Mutating a nanobody against an RloB domain protein

The target is an RloB domain-containing protein from Bacteroidales.

Target sequence: MRKRKISKKKEPRTVFLVICEGETEREYVEILKLWYRLPVVIKTRVSGNKINQRLVDQYIYELGLDKDDDYRVFFVYDADIKDIVHRLKCMQGTLILSNPCIELWFMLHSKKFGKVCDSASIVKELKSSDTVWTNYQKGQFSYDQSKFLMTHTNKASENASKLRWPDNPSTNMSVFIDSLESVKKY

Starting nanobody, numbered sequentially rather than by an antibody scheme: EVQLVESGGGLVQPGGSLTLSCAASGFTVGIISMAWYRQAPGKKRELVAGIRVNGFKTYADSVKGRFTISRDNAKNSVYLQMNSLRAEDTAVYYCAAASPTYRPYNIEYYWGQGTLVTVSS

Folding the sequences together gives this model.
Amino acid sequence: MRKRKISKKKEPRTVFLVICEGETEREYVEILKLWYRLPVVIKTRVSGNKINQRLVDQYIYELGLDKDDDYRVFFVYDADIKDIVHRLKCMQGTLILSNPCIELWFMLHSKKFGKVCDSASIVKELKSSDTVWTNYQKGQFSYDQSKFLMTHTNKASENASKLRWPDNPSTNMSVFIDSLESVKKY
Amino acid sequence: EVQLVESGGGLVQPGGSLTLSCAASGFTVGIISMAWYRQAPGKKRELVAGIRVNGFKTYADSVKGRFTISRDNAKNSVYLQMNSLRAEDTAVYYCAAASPTYRPYNIEYYWGQGTLVTVSS
């Protein structure tokens, strides 16, 4: 008598827990999530300045994950708060830092940039870098802005690769993009 | 144990060509961004070329059009084809891998030992 072996209902999916400093980072990750059709589950959280290992463990528990599950933790933060960066360096997970802020990463989709600059100046420079950014507002993206980001990621990665991470200015956001691409299975 | 072993350096005349090789072990080169860096004596290390997981290639402006990075996943190796070499290309060339890790600090860069390229008549 042949007994049919039923595999588990589906293969385990890799889970990316992406802990963002603020809503701008979260919204960008949500754009990536919609654009990439991957066998990876992306769960976002906004933790701000109160990030610590206990909060991360609470997020893992809320997701029903244990230490034996296949998951990865990412921290997507600006590099302008030194105490927060120091704390994140002591935690389990991959640190994705944009110095001074994530708007540098958005601007690198339009052009090269290498001058030491504060966050306010980066936002101003972003708005003048391409007409798609003229009406940029933190925490939200128009459809055209989302499409622009998704169609210029390689240019942004090239421009970022010429900067010295983690100095001002720099970003390693391309590491998060590469991590998404490394889990493709099809 | 992650290892990167460079080879192919040497003495070459201006206008000449060399191919550098980087054999990787302890990981699969296709899942990590790979790069070539170089460092001349008394100067800081600089990016020469990189190849992302998706295959997208980047080059320093000083080498664009002369150098080509490539990856062979079957041989777990990364290459740098260097053409039209100039005296200013003289440096120790390093293979590097930017590995996303679960370590607290950041992305660890794994480096090879380097291979010397000398461009001199």
């Amino acid at each position: 008598m042949r007994k049919r072996k039923i595999s588990k209902k589906k293969e385990p999916r890799t889970v990316f827990l992406v802990i963002c400093e603020g809503e701008t980072e979260r919204e960008y990750v949500e754009i990536l999530k919609l654009w990439y059709r991957l066998p990876v589950v992306i769960k976002t959280r906004v933790s701000g300045n109160k990030i610590n290992q206990r909060l991360v463990d609470q997020y893992i528990y809320e997701l029903g994950l244990d230490k034996d599950d296949d998951y990865r933790v990412f921290f997507v933060y600006d590099a302008d708060i030194k105490d927060i960066v120091h704390r994140l360096k002591c935690m389990q997970g991959t640190l994705i830092l944009s110095n001074p802020c994530i708007e540098l990463w958005f601007m690198l989709h339009s052009k090269k940039f290498g001058k030491v600059c504060d966050s306010a100046s980066i936002v101003k420079e972003l708005k003048s870098s391409d007409t798609v950014w003229t009406n940029y507002q933190k925490g939200q993206f128009s459809y055209d802005q989302s499409k622009f980001l998704m169609t210029h990621t390689n240019k942004a990665s090239e421009n970022a690769s010429k900067l010295r991470w983690p100095d001002n200015p720099s970003t390693n956001m391309s590491v998060f993009i590469d991590s998404l691409e490394s889990v493709k299975k099809y | 144990e992650v290892q990167l072993v460079e080879s192919g350096g040497g003495l070459v005349q201006p206008g000449g060509s060399l191919t550098l090789s980087c054999a990787a072990s302890g990981f699969t080169v296709g899942i990590i961004s790979m790069a070539w860096y170089r460092q001349a004596p008394g100067k800081k290390r600089e990016l020469v070329a990189g190849i992302r997981v998706n295959g997208f290639k980047t080059y320093a402006d000083s080498v664009k059009g002369r150098f080509t990075i490539s990856r062979d996943n079957a041989k777990n190796s990364v290459y740098l084809q260097m053409n039209s070499l100039r005296a200013e290309d003289t440096a120790v060339y390093y293979c590097a891998a930017a590995s996303p890790t679960y370590r607290p600090y950041n992305i660890e860069y794994y480096w090879g030992q380097g291979t010397l390229v000398t461009v001199s008549s």

All structures and binding outcomes here are computed predictions, and none has been measured.

What's the likely effect of Y105N in the binder's CDR3?

Result: Likely a loss in binding. The tyrosine rests against target K89, and with the smaller, polar asparagine the binder cannot be placed reliably. That contact alone does not establish the cause. The starting sequence remains the working design.

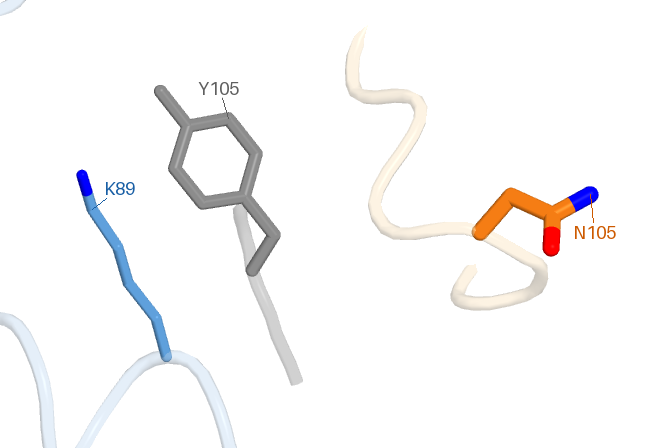
Y105N beside target K89, with the old side chain gray, the new one orange and target residues blue. Dashes in these pictures mark polar contacts in a single prediction; the discussion ignores those that don't recur across predictions.

Does N54G, in CDR2, favour or disfavour binding?

Result: It is predicted to disfavour binding and is dropped. Binder N54 hydrogen bonds to target N154 and lies against target E181. Glycine has no side chain for either job, which may be why the variant finds no dependable placement.

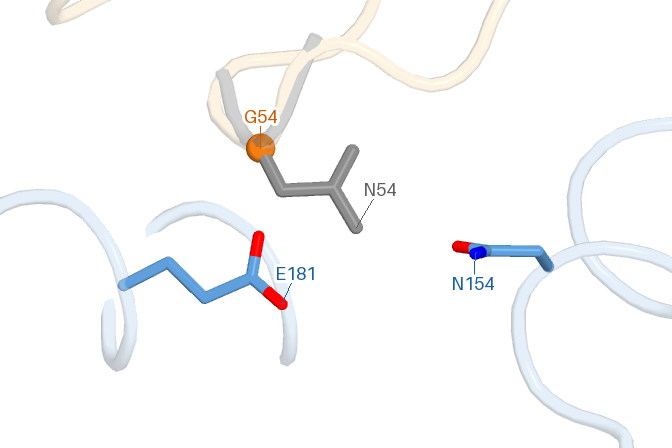
N54G with target N154 and E181.

Is the CDR1 variant S33I a poorer binder than the working design?

Result: Yes, it is predicted to be poorer, so serine stays. Its hydroxyl hydrogen bonds to target D178, whereas the variant's position is uncertain. A bulky, branched hydrocarbon probably fits badly beside that carboxylate.

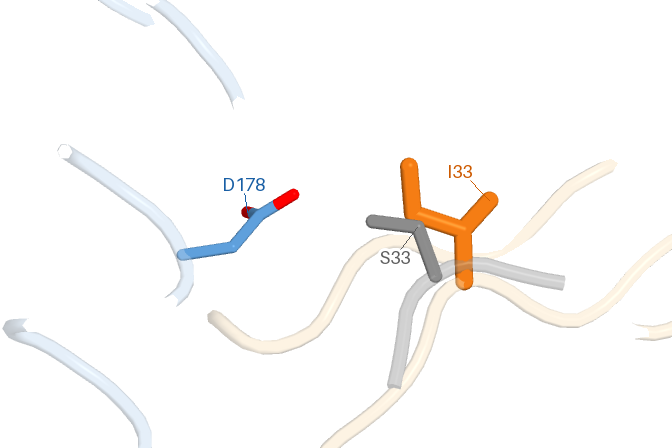
S33I with target D178.

Is N54S+Y105W, spanning CDR2 and CDR3, likely to gain or lose affinity?

Result: Likely to lose affinity, and neither mutation is kept. No convincing complex emerges. Serine may be too short to replace asparagine against target N154 and E181, and tryptophan may be awkward where tyrosine meets target K89, but their effects cannot be separated.

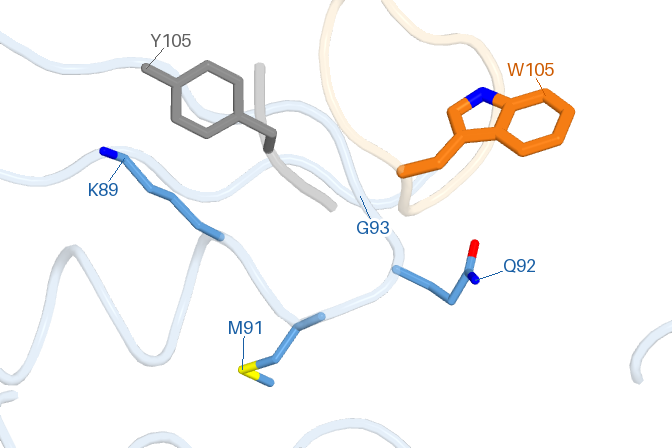
Y105W with target K89, M91, Q92 and G93.

Does R103P, in CDR3, make the binder less effective?

Result: No, it is predicted to be about equally effective, and it is not adopted. Arginine only grazes target G93, and proline makes no lasting contact. Elsewhere, binder V53 leaves target S182, binder Y105 leaves target K89, and binder K64 loses its salt bridge to target E158, suggesting that these contacts are dispensable here.

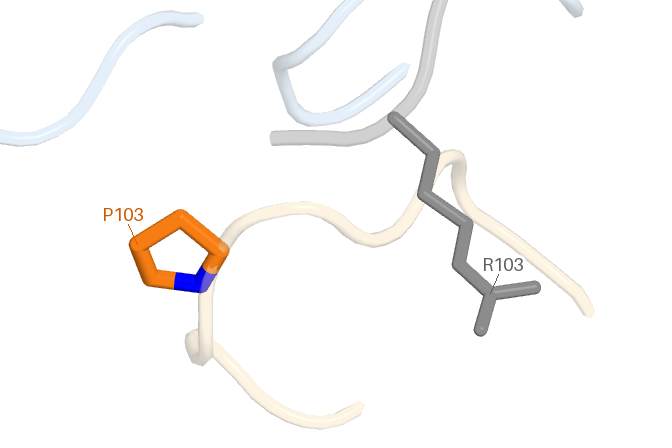
R103P in the binder.

Is the CDR2 variant F56Y expected to keep, gain or lose binding?

Result: Likely to gain binding. Like phenylalanine, tyrosine lies against target N154 and E158, but it also hydrogen bonds to E158. The added hydroxyl plausibly suits this polar helix face while the ring preserves the fit. Binder I107 also gains contact with target T94, while binder K64 and Y105 part from target E158 and K89, respectively. F56Y enters the working design.

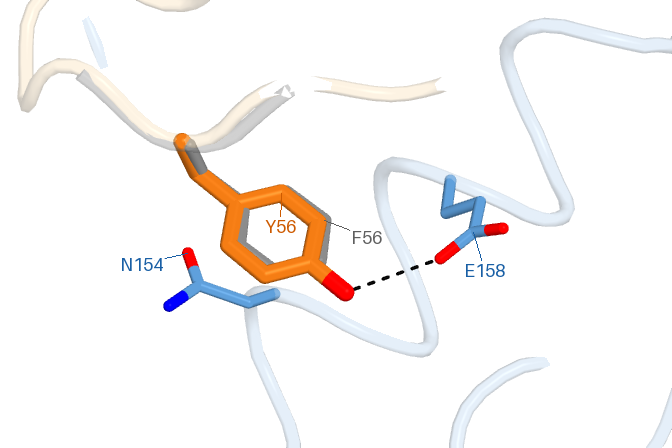
F56Y with target N154 and E158.

What's the likely effect of N54G now that binder Y56 is present?

Result: Likely a large loss in binding, so asparagine stays. Glycine again removes the side chain that hydrogen bonds to target N154 and touches target E181, and the binding arrangement becomes uncertain. The nearby tyrosine apparently cannot compensate.

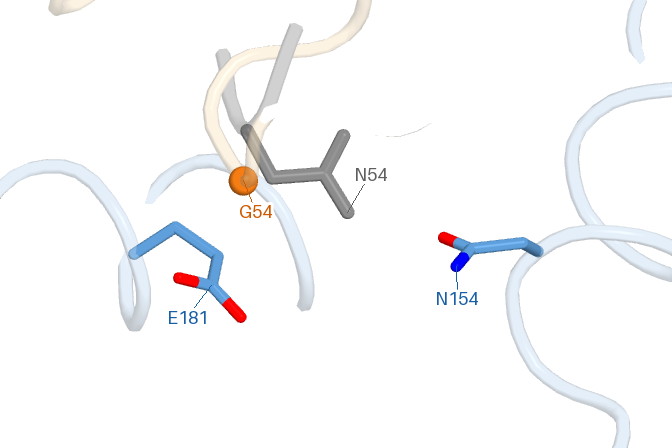
N54G beside target N154 and E181.

Does P104N+Y109M, in CDR3, favour or disfavour binding?

Result: It is predicted to do neither, and the working design stands. Binder P104 sits against target C90 and Q92, while asparagine only brushes target G93. Neither tyrosine nor methionine at binder position 109 contacts the target consistently. Neither original side chain seems essential.

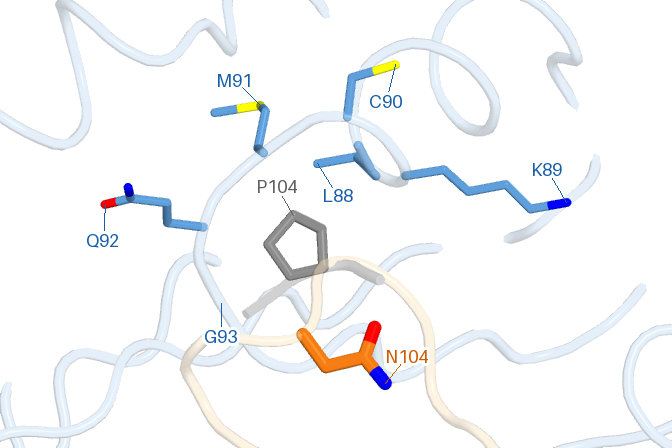
P104N with target residues L88 through G93.

Is S33K+Y102D, spanning CDR1 and CDR3, a poorer binder than the working design?

Result: Yes, it is modelled as poorer and is set aside. In the working design, binder S33 now just reaches target D178. Binder Y102 leans on and hydrogen bonds to target R72, and shares a backbone hydrogen bond with target G93. The variant cannot be positioned with confidence, although both new charges look complementary to their neighbours. Crowding by lysine or the cost of burying charges could be responsible.

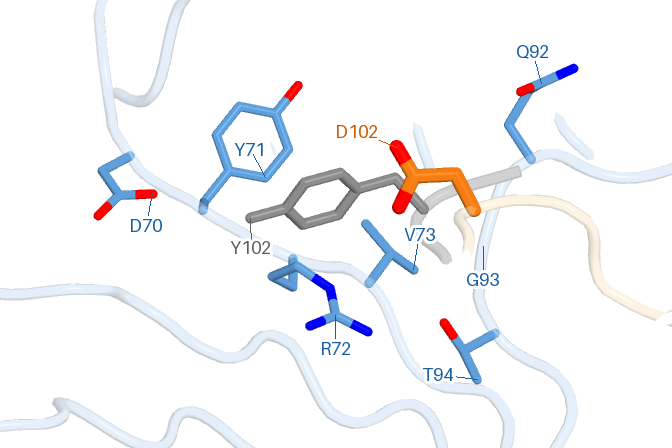
Y102D with target residues including R72 and G93.

Is V53R+I107L, in CDR2 and CDR3, likely to gain or lose affinity?

Result: Likely to lose a great deal, so both mutations are discarded. Binder V53 nestles among target D178, E181 and S182, and binder I107 meets target T94 and L95. The variant has no trustworthy placement. Arginine may be too large for valine's niche despite the nearby acids, though leucine's different branching could also matter.

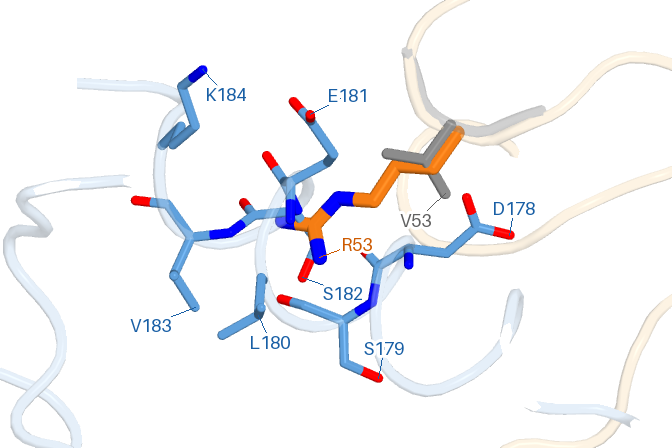
V53R with target residues D178 through K184.

Does Y56T+I107Y, in those same loops, make the binder less effective?

Result: Yes, it is predicted to be far less effective and is not kept. Threonine removes the ring that covers target N154 and holds a hydroxyl out to target E158. Tyrosine adds bulk where isoleucine meets target T94 and L95. Either could hurt, and there is no reliable complex to show which.

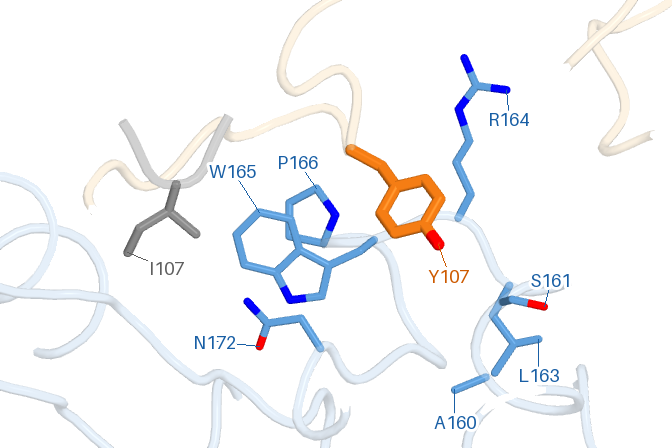
I107Y with target residues including S161, R164 and W165.

Is S33A+Y102P, in CDR1 and CDR3, expected to keep, gain or lose binding?

Result: Likely to gain binding. Alanine, like serine, makes only glancing contact with target D178. Proline gives up tyrosine's hydrogen bonds to target R72 and G93 and merely skims target G93 and T94. The gains appear elsewhere: binder V53 forms a backbone hydrogen bond to target D178, and binder D61 a salt bridge with target K162. A small residue at 33 or a stiffer CDR3 may help the binder settle, but neither mutation can be credited alone. Both join the working design.

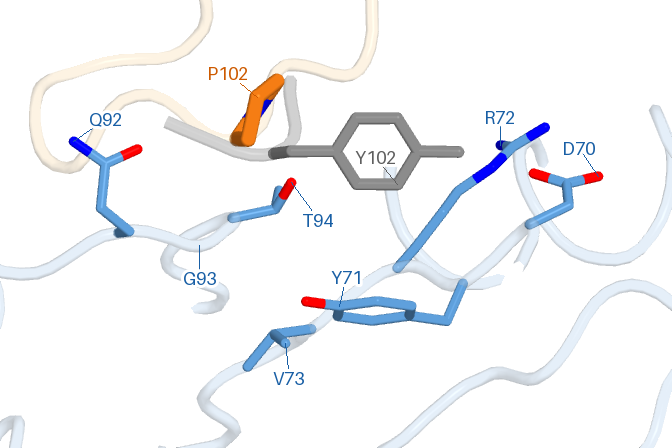
Y102P with target residues including R72, G93 and T94.

What's the likely effect of I31V+Y105V, also in CDR1 and CDR3?

Result: Likely no real change, and the pair is not carried forward. Shortening binder I31 loosens its contact with target S182. Binder Y105, by now only lightly touching target K89 and L95, becomes a valine that sits against target L95 and W165. Binder P102 also settles onto target G93. These gains and losses may cancel.

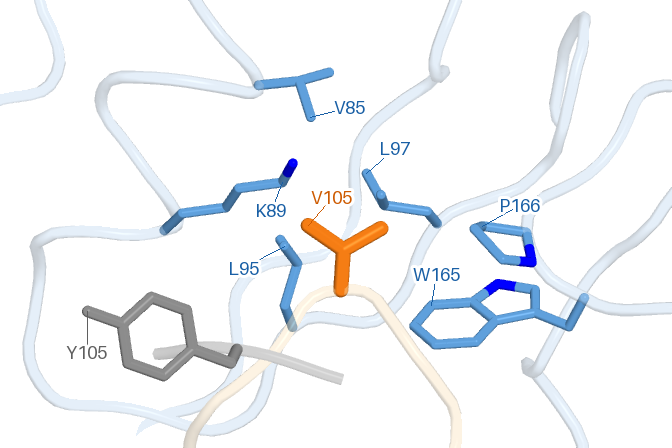
Y105V with target residues including K89, L95 and W165.

Does T58Y, in CDR2, favour or disfavour binding?

Result: It is predicted to favour binding. Threonine contacts target E158, while tyrosine reaches both E158 and target S161, about a helical turn further along. The broad ring probably helps by covering more of that helix. T58Y joins the working design.

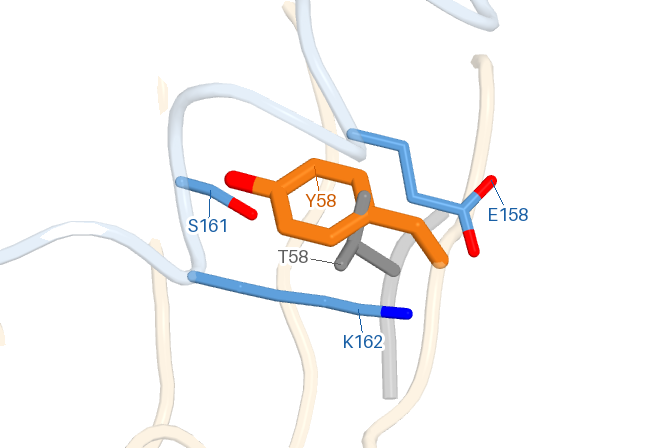
T58Y with target E158, S161 and K162.

Is V53I+I107A, in CDR2 and CDR3, a poorer binder than the working design?

Result: Yes, it is expected to be poorer and is dropped. Isoleucine still meets target D178 and S182 but loses valine's contact with target E181 and the backbone hydrogen bond to D178. Binder N54 also leaves E181, while alanine at binder position 107 still touches target T94. Extra bulk at 53 may displace CDR2, although I107A could contribute.

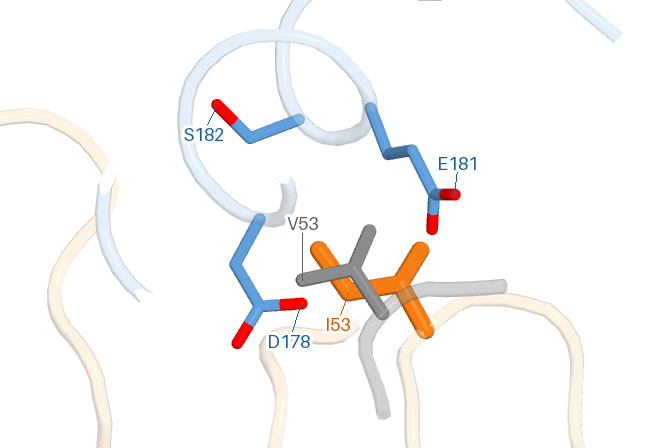
V53I with target D178, E181 and S182.

The best design overall is S33A+F56Y+T58Y+Y102P. It is predicted to bind far better than the starting nanobody, with moderate confidence in its modelled interface.

Final sequence: EVQLVESGGGLVQPGGSLTLSCAASGFTVGIIAMAWYRQAPGKKRELVAGIRVNGYKYYADSVKGRFTISRDNAKNSVYLQMNSLRAEDTAVYYCAAASPTPRPYNIEYYWGQGTLVTVSS

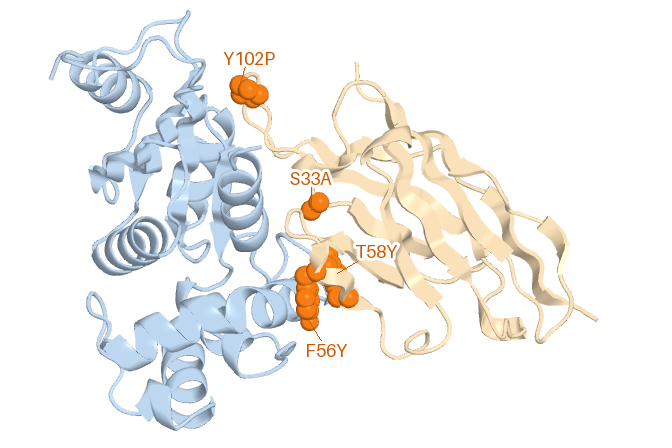
The final complex, with the target pale blue, the binder pale orange and side chains that differ from the start as orange spheres.

What does this target want from a binder? The predictions favour a CDR2 fitted closely to the target helices bearing N154 to S161 and D178 to S182. Binder R52 supplies a positive charge for target D178 and E181, though it is never varied. Compact V53 fits beside those acids, and the amide of binder N54 hydrogen bonds to target N154. The clearest individual gains come from tyrosines at binder positions 56 and 58, one hydrogen bonding to target E158 and the other extending to target S161.

Around this core, binder D61 pairs with target K112 and K162, and the nonpolar binder residues P100 and I107 rest on target T94. Alanine at 33 and proline at 102 are favoured as a pair, while binder positions 103 to 105 tolerate some changes, though not Y105N in the starting design. The predictions argue against glycine at 54 and bulk at 33. Less certainly, since these mutations come in pairs, they also discourage enlarging V53, removing the ring at 56 or replacing I107.